Side-chain substitutions in a minibinder against archaeal archease

The binding site on the archaeal protein archease poses a problem of mixed chemistry. A helix and its neighboring loops and strands present acidic and basic side chains, exposed backbone groups and tyrosine rings. A binder must cover this surface while compensating the polar groups for the water it displaces.

Target sequence: MIRIIEHTADIGIEVEGKNLEDAFSEAAIGLTSLMVYFEKILCIERREIRIESSDIESLLIKFLSEILYLFDAESMVFSSFEVKIEGNSLKAILCGERYSREKHGSKLNVKAVTYHMLQVDPSGKVRVIFDI

Starting minibinder, 79 residues: GRLEEYVRRIEEAIERGDMEELREILEEMARELDVEEFGEVAHALLDLPDNVSPSMRGVVDAFMALQRDVYMEMKRASQ

Structure prediction before any mutation:
């Protein structure tokens, strides 16, 4: 007997930064690298974002989700993420350029940033799973 | 306004764990909103982590994936 088993496609990254701010930046680089050829992104345009959250886990989710939103809605990709975190508030300076499939490629289609197996350690260790 | 009302309806449906209602709301949004308006709701929904019970995070994850699928299809169709 053969049974078909359905399995949702996931991919995750683990980063170890020098501190939490560095880990957020590394996670953003990891997400971007999953979607496009990161080395092709030039820092031409700067963008400031501010995010507030009820807890540090949700702060990471909202931060990475904002990056995904900027990719999807505004066709922007970033090569630099200068992150400052105070409590559960985040300010970041992003630097990048307009996305072009010809220049930056198209690797994985990331659908969502998830809470699944999420780990955000204040020491700078982060694990996050993406739905693809 | 109309966009804020969609956000409220989604938050309430998430608190009930009602995925069928969530799908129905997304289908209504796809019919009633243009791509730019849908994108605005999608951006506002990034605040879901703060606006729903932490116990509903699994529903949030499922919803965000579904919402992204609808949004990308709308963008594709608008080109």
């Amino acid at each position: 007997m053969i049974r078909i088993i359905e399995h949702t496609a996931d991919i995750g990254i683990e980063v170890e930064g020098k501190n939490l701010e560095d880990a957020f930046s590394e996670a953003a680089i990891g997400l971007t690298s999953l979607m496009v050829y990161f080395e092709k992104i030039l820092c031409i345009e700067r963008r400031e974002i501010r995010i507030e959250s009820s807890d540090i886990e949700s702060l990471l989710i909202k931060f990475l989700s904002e990056i995904l939103y900027l990719f999807d809605a505004e066709s922007m990709v970033f090569s630099s993420f200068e992150v400052k975190i105070e409590g559960n508030s985040l300010k970041a300076i992003l630097c990048g350029e307009r996305y072009s499939r010809e220049k930056h490629g198209s690797k994985l289609n990331v659908k969502a940033v998830t809470y699944h197996m999420l780990q955000v350690d204040p020491s700078g260790k982060v694990r996050v799973i993406f739905d693809i | 306004g109309r966009l804020e009302e969609y956000v409220r309806r989604i938050e309430e449906a998430i608190e009930r764990g009602d995925m069928e209602e969530l799908r129905e709301i997304l289908e209504e949004m796809a019919r009633e909103l243009d791509v730019e308006e849908f994108g605005e709701v999608a951006h506002a929904l990034l605040d879901l982590p703060d606006n729903v019970s932490p116990s509903m995070r699994g529903v949030v994850d499922a919803f965000m994936a579904l919402q992204r699928d609808v949004y990308m299809e709308m963008k594709r169709a608008s080109q």

Nothing here is measured experimentally; all structures and effects on binding are computed predictions. Each variant is made from, and compared with, the best design so far, called the template. Substitutions are always in the binder, which meets the target through its third and fourth helices.

Arginine in place of His43, together with histidine in place of Leu46, is predicted to be strongly deleterious. In the template, both residues lie on helix 3: His43 hydrogen-bonds to target Glu66 and rests against target Tyr69, while Leu46 covers target Ser65 and Glu66. The variant yields no reliable binding geometry, so its contacts cannot be read, and the effects of the two substitutions cannot be separated. The template is unchanged.

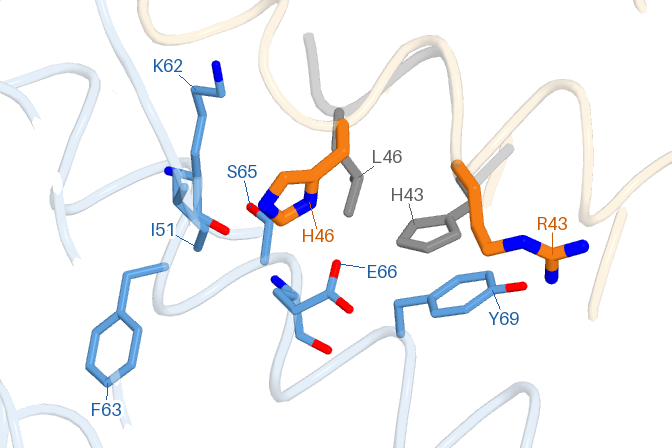
Arginine in place of His43 and histidine in place of Leu46, overlaid on the template's pose near target Lys62, Ser65, Glu66 and Tyr69, with old side chains gray, new ones orange and target residues blue. In every panel, a dashed line is a polar contact in that particular model; a bond that most other predictions lack is treated as absent in the text.

Serine in place of Asp34 ranks far higher and is carried forward. Neither side chain makes a persistent contact with the target from this loop position, so the contacts do not explain the gain. Removing a negative charge might alter the loop's conformation or the binder's overall electrostatics.

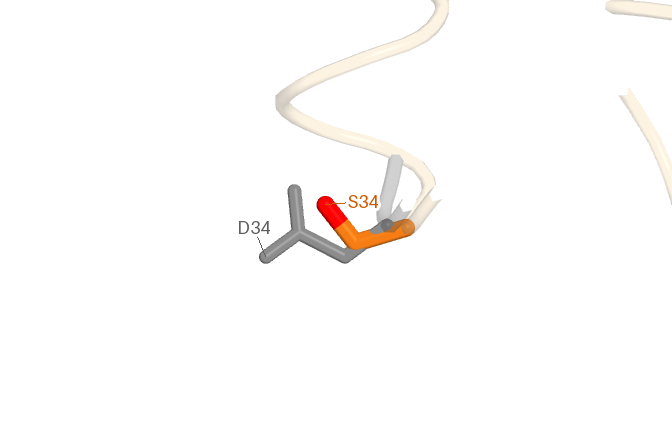
Serine in place of Asp34, with no target residue near enough to be shown.

Valine in place of Ile14, combined with histidine in place of Arg68, is expected to enhance affinity, and both enter the template. Position 14, on helix 1, has no lasting target contact before or after. On helix 4, Arg68 forms a salt bridge with target Asp72, hydrogen-bonds to target Asn109 and the Val110 backbone, and lies against target Leu68 and Lys111. Histidine hydrogen-bonds to target Asp72 and the Val110 backbone and still leans on target Lys111; elsewhere, binder Pro49 loses contact with target Lys62. A compact, largely neutral ring may suit the neighboring lysine better than a flexible cation does, although neither substitution is tested alone.

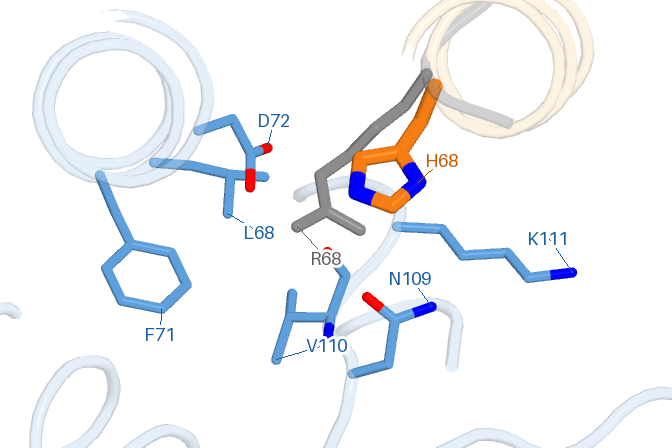
Histidine in place of Arg68, with target Leu68, Asp72, Asn109, Val110 and Lys111.

Phenylalanine in place of Asp61 is predicted to destabilize the complex greatly and is not kept. From helix 4, the aspartate lies against target Thr114 and Tyr115 and hydrogen-bonds to the backbone of that tyrosine. Phenylalanine retains only the threonine contact. Its ring cannot replace the hydrogen bond, which probably leaves a target backbone group without a partner.

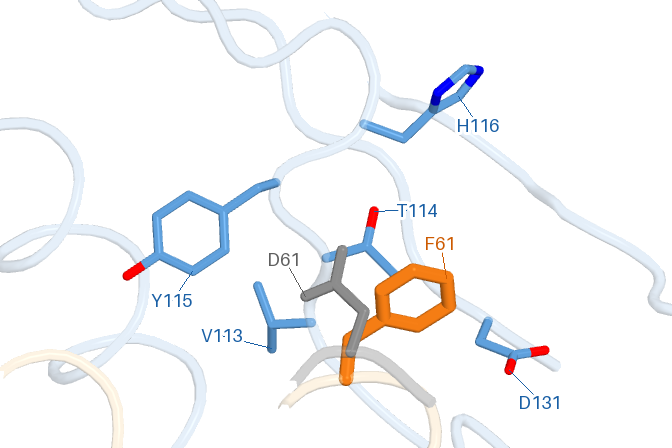
Phenylalanine in place of Asp61, beside target Thr114, Tyr115 and His116.

With threonine in place of Asp61 and asparagine in place of Tyr71, the variant is far inferior by the score and is set aside. It removes both the carboxylate that engages the target Tyr115 backbone and the ring that rests on target Asp72 and Ala73. The modelled placement is too uncertain to show what either new side chain does.

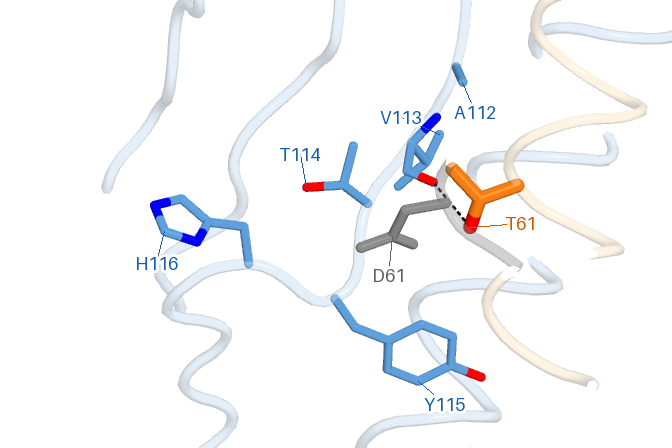
Threonine in place of Asp61, with target residues Ala112 through His116.

Phenylalanine in place of Tyr71 is predicted to be beneficial and joins the template. Tyrosine at this helix 4 position touches target Asp72 and Ala73, whereas phenylalanine touches only the alanine. Since no contact is added, the gain may come from removing a hydroxyl that is poorly accommodated beside the alanine's nonpolar methyl group.

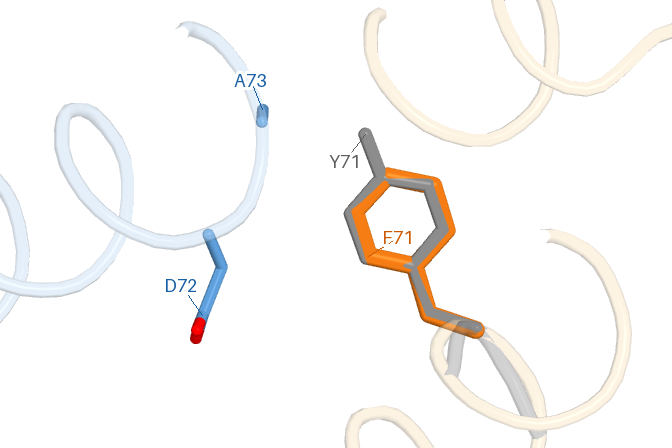
Phenylalanine in place of Tyr71, next to target Asp72 and Ala73.

Glutamate in place of Asp47 is predicted to be neutral, and the template keeps aspartate. Either acid forms a salt bridge from helix 3 to target Lys62. The flexible lysine can presumably adjust to the extra methylene group.

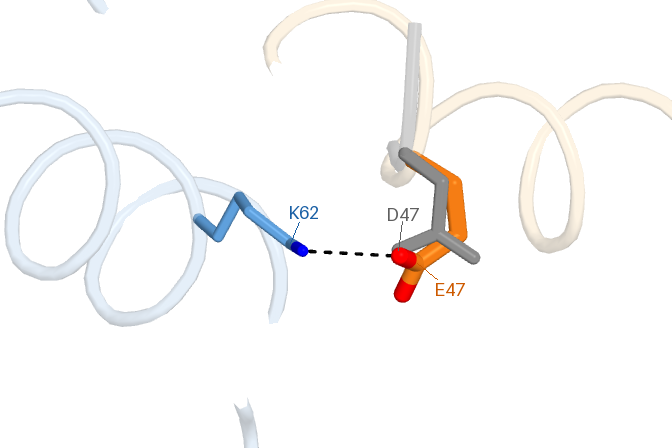
Glutamate in place of Asp47, with target Lys62.

Leucine in place of Glu40 leaves the expected affinity about the same and is not adopted. Both side chains only graze target Tyr69. This helix 3 position appears too peripheral for the exchange of a charge for a hydrocarbon to matter.

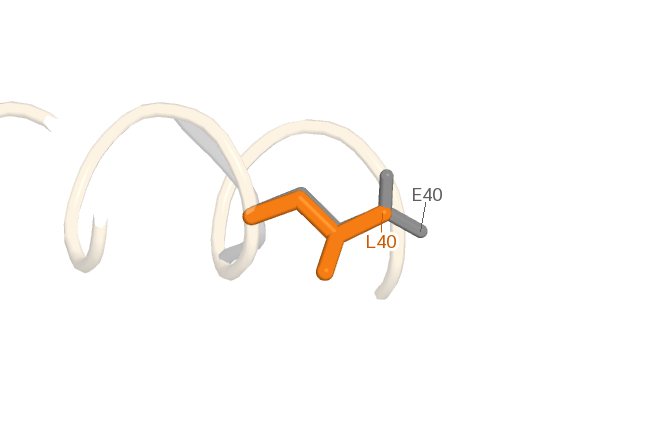
Leucine in place of Glu40, with no target residue within drawing distance.

The variant with leucine in place of Phe71 ranks about level with the template, so phenylalanine stays. The ring's contact with target Ala73 gives way to a glancing one with target Asp72. That this costs little suggests that nonpolar character matters more here than aromaticity or an exact fit against the alanine.

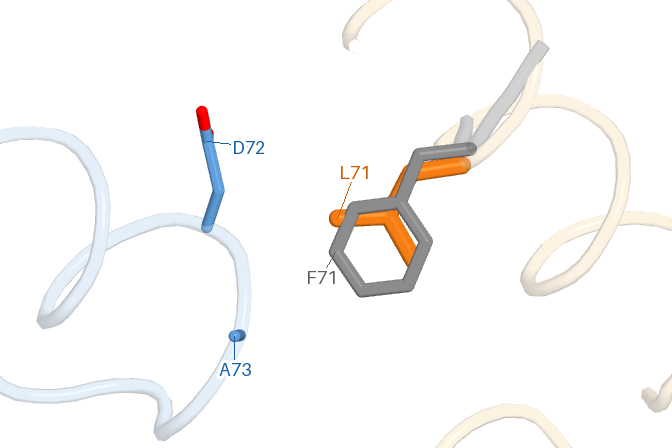
Leucine in place of Phe71, near target Asp72 and Ala73.

Isoleucine in place of Leu46 is neither superior nor inferior by the score, and leucine is retained. Isoleucine preserves the contacts with target Ser65 and Glu66 and also reaches target Lys62, while the hydrogen bond from the binder's Gly39 backbone to target Tyr69 disappears. These changes may offset each other, or both may be minor.

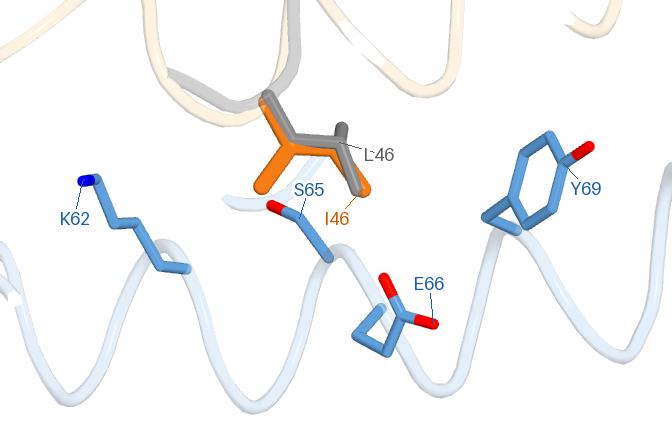
Isoleucine in place of Leu46, with target Lys62, Ser65, Glu66 and Tyr69.

Serine in place of Asp69 is expected to reduce affinity and is dropped. The aspartate, on helix 4, lies along target Lys111 and forms a salt bridge with it. Serine is shorter and uncharged and scarcely reaches the lysine, so the lost ion pair is the likely cause.

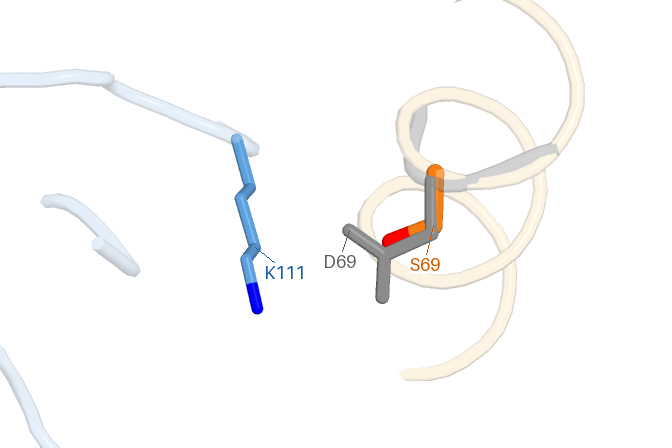
Serine in place of Asp69, with target Lys111.

Asparagine in place of Asp50, paired with isoleucine in place of Arg57, ranks lower, and neither is kept. Asp50, on helix 3, touches target Ser53, hydrogen-bonds to the side chain and backbone of target Ser54, and pairs with target Lys62; asparagine keeps only a hydrogen bond to target Ser54. Arg57, on helix 4, forms a salt bridge with target Asp55, hydrogen-bonds to target Ser58 and lies on target Tyr115; isoleucine keeps only the tyrosine contact. Elsewhere, binder Phe71 gains contact with target Asp72, and binder Gly39 loses its bond to target Tyr69. The missing charge pairs plausibly explain the decline, though the share of each is unknown.

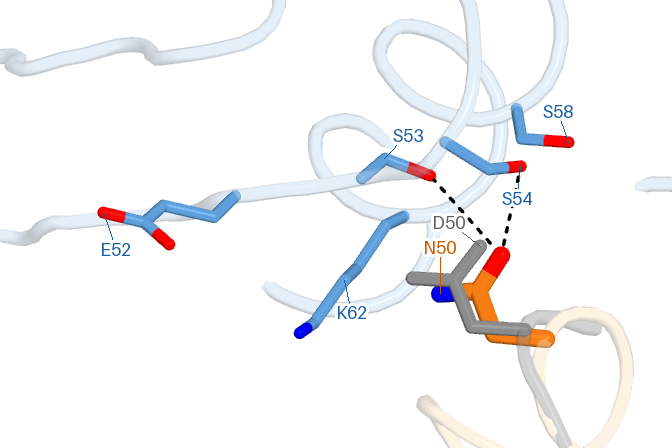
Asparagine in place of Asp50, among target Ser53, Ser54, Ser58 and Lys62.

For valine in place of Asp50 with arginine in place of Met64, the prediction is severe destabilization of the complex, and the template stands. Valine has no polar side-chain group and loses the aspartate's whole network with target Ser53, Ser54 and Lys62. Met64, on helix 4, only brushes target Lys111 and Ala112, and arginine finds no stable partner there. Binder His43 also stops packing against target Glu66, while binder Phe71 gains contact with target Asp72. The loss at position 50 is the most visible explanation, but a new positive charge near target Lys111 could contribute.

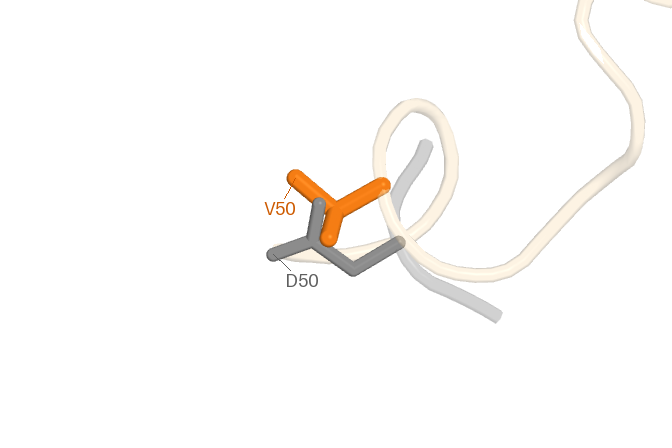
Valine in place of Asp50, with the template overlaid on the variant's pose and no target residue close enough to appear.

Arginine in place of Gly39 and glutamate in place of Arg57 are together expected to reduce affinity sharply, and both are discarded. On helix 3, the glycine's backbone hydrogen bond to target Tyr69 gives way to arginine contacts with target Tyr69 and Ala73, including a hydrogen bond to the alanine backbone. Binder Leu46 also reaches target Tyr69. Glutamate at position 57 still touches target Tyr115 but loses the bonds to target Asp55 and Ser58. Repulsion from that aspartate may outweigh the added contacts, although the bulk introduced at position 39 could carry its own cost.

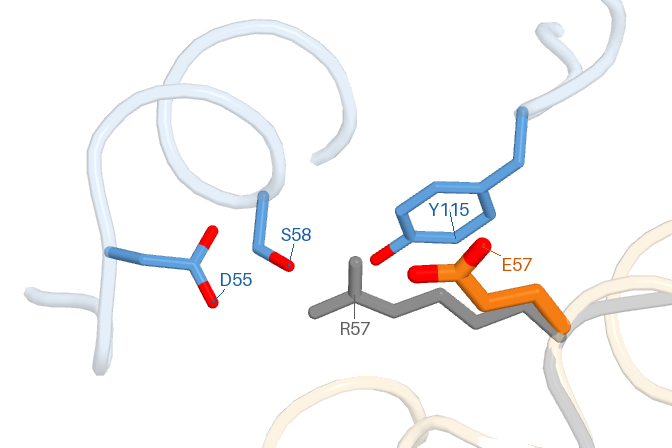
Glutamate in place of Arg57, with target Asp55, Ser58 and Tyr115.

A variant carrying glutamine in place of Asp61 and asparagine in place of Lys75 ranks far lower and is not taken forward. Glutamine remains against target Thr114 and Tyr115 but lacks the hydrogen bond to the tyrosine backbone. Farther along helix 4, Lys75 donates a hydrogen bond to the backbone of target Asp72, a residue the shorter asparagine hardly reaches. A new contact between binder Ala65 and target Lys111 apparently does not compensate, and either lost bond could matter.

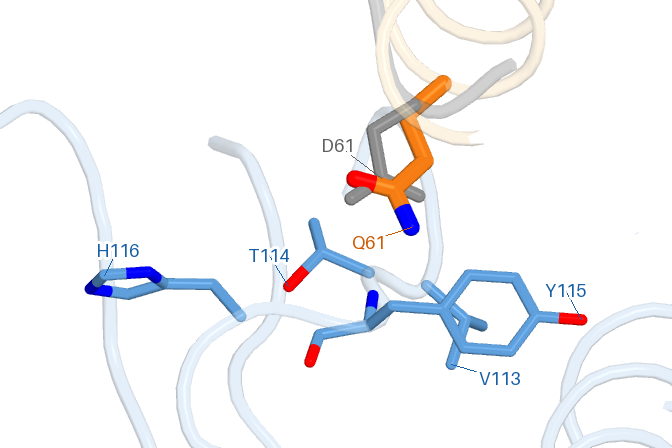
Glutamine in place of Asp61, alongside target Val113, Thr114, Tyr115 and His116.

Asparagine in place of Asp61, with leucine in place of Met72, is predicted to be highly deleterious, leaving the template as it is. Asparagine keeps the contact with target Thr114 and the hydrogen bond to the target Tyr115 backbone, but no longer packs against that tyrosine. On the same helix, Met72 rests on target Asp72, whereas leucine only skims target Asn109. The backbone hydrogen bond is thus not enough to preserve the ranking; the aspartate's charge, its fit or the methionine contact may also be needed.

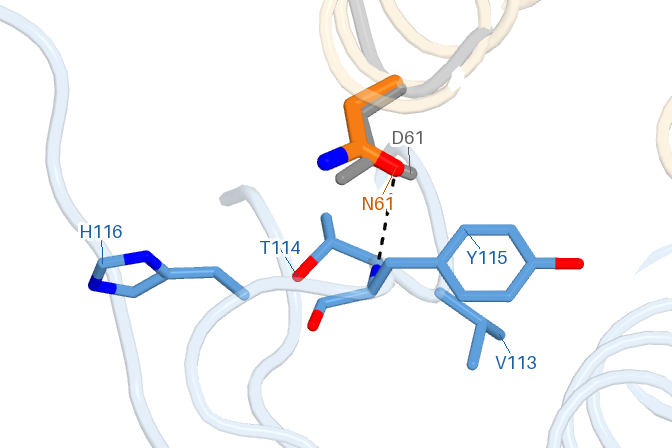
Asparagine in place of Asp61, with target residues Val113 through His116.

Asparagine in place of Leu46 is inferior by the score and is not retained. It touches target Ser65 but no longer Glu66, and binder Gly39 loses its hydrogen bond to target Tyr69. Because the isoleucine variant loses that same bond without penalty, the likelier cause is the replacement of hydrophobic packing by a polar amide.

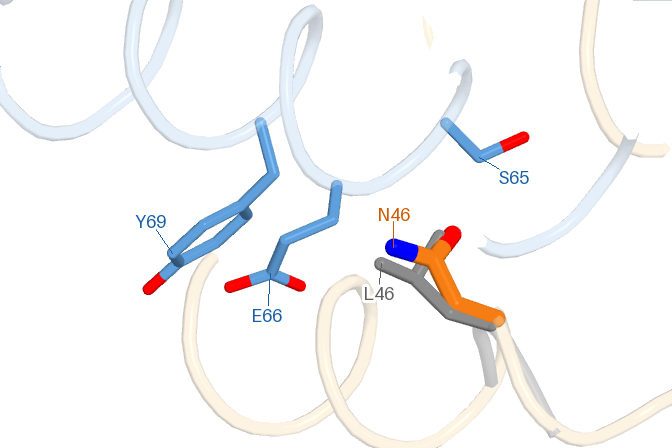
Asparagine in place of Leu46, near target Ser65, Glu66 and Tyr69.

Histidine in place of Phe71 is predicted to destabilize the complex severely and is rejected. Phenylalanine rests on target Ala73, but the variant cannot be placed on the target with confidence, so no new contacts can be assigned. A penalty for polarity would fit the series at this position: leucine matches phenylalanine, tyrosine ranks lower, and the variants containing histidine or asparagine rank far lower, the latter with a second substitution.

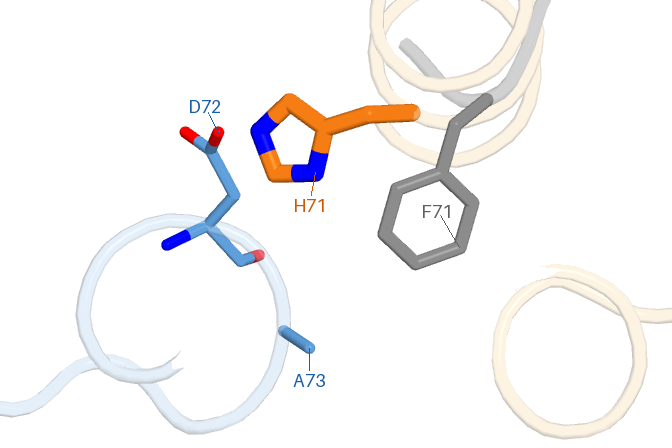
Histidine in place of Phe71, overlaid on the template's pose beside target Asp72 and Ala73.

The best design overall carries valine in place of Ile14, serine in place of Asp34, histidine in place of Arg68 and phenylalanine in place of Tyr71. It ranks far higher than the starting design, and its interface is predicted with confidence.

Final sequence: GRLEEYVRRIEEAVERGDMEELREILEEMARELSVEEFGEVAHALLDLPDNVSPSMRGVVDAFMALQHDVFMEMKRASQ

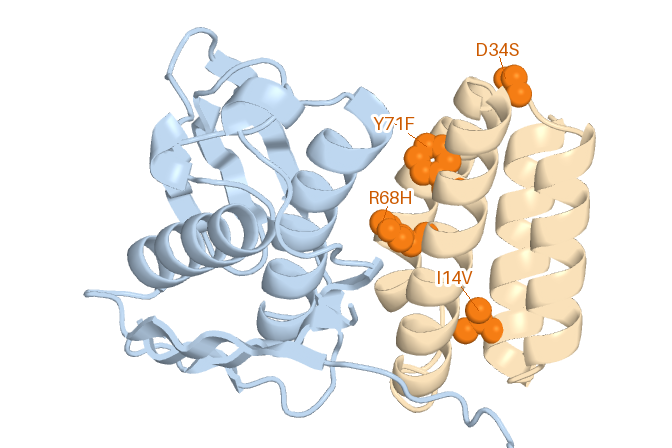
The whole final complex, with the target pale blue, the binder pale orange and the side chains that differ from the start as orange spheres.

The predictions favor a binder that matches this target's charges and exposed backbone, with nonpolar side chains at selected positions. On helix 3, they favor leucine or isoleucine at position 46 against target Ser65 and Glu66, and accept either acid at 47 opposite target Lys62. On helix 4, they favor aspartate at 61 against target Thr114 and Tyr115, aspartate at 69 opposite target Lys111, and phenylalanine or leucine at 71 near target Ala73. Support for binder His43 at target Glu66, binder Asp50 at target Ser54 and Lys62, binder Arg57 at target Asp55, and binder His68, Met72 and Lys75 around target Asp72 is less direct, because it comes from paired substitutions. Away from the contacts, serine is strongly preferred to aspartate at binder position 34, for reasons the interface does not reveal. The predictions disfavor polar side chains at 46 and 71, every tested replacement of Asp61, and variants that remove or reverse the charges facing target Asp55, Lys62 and Lys111.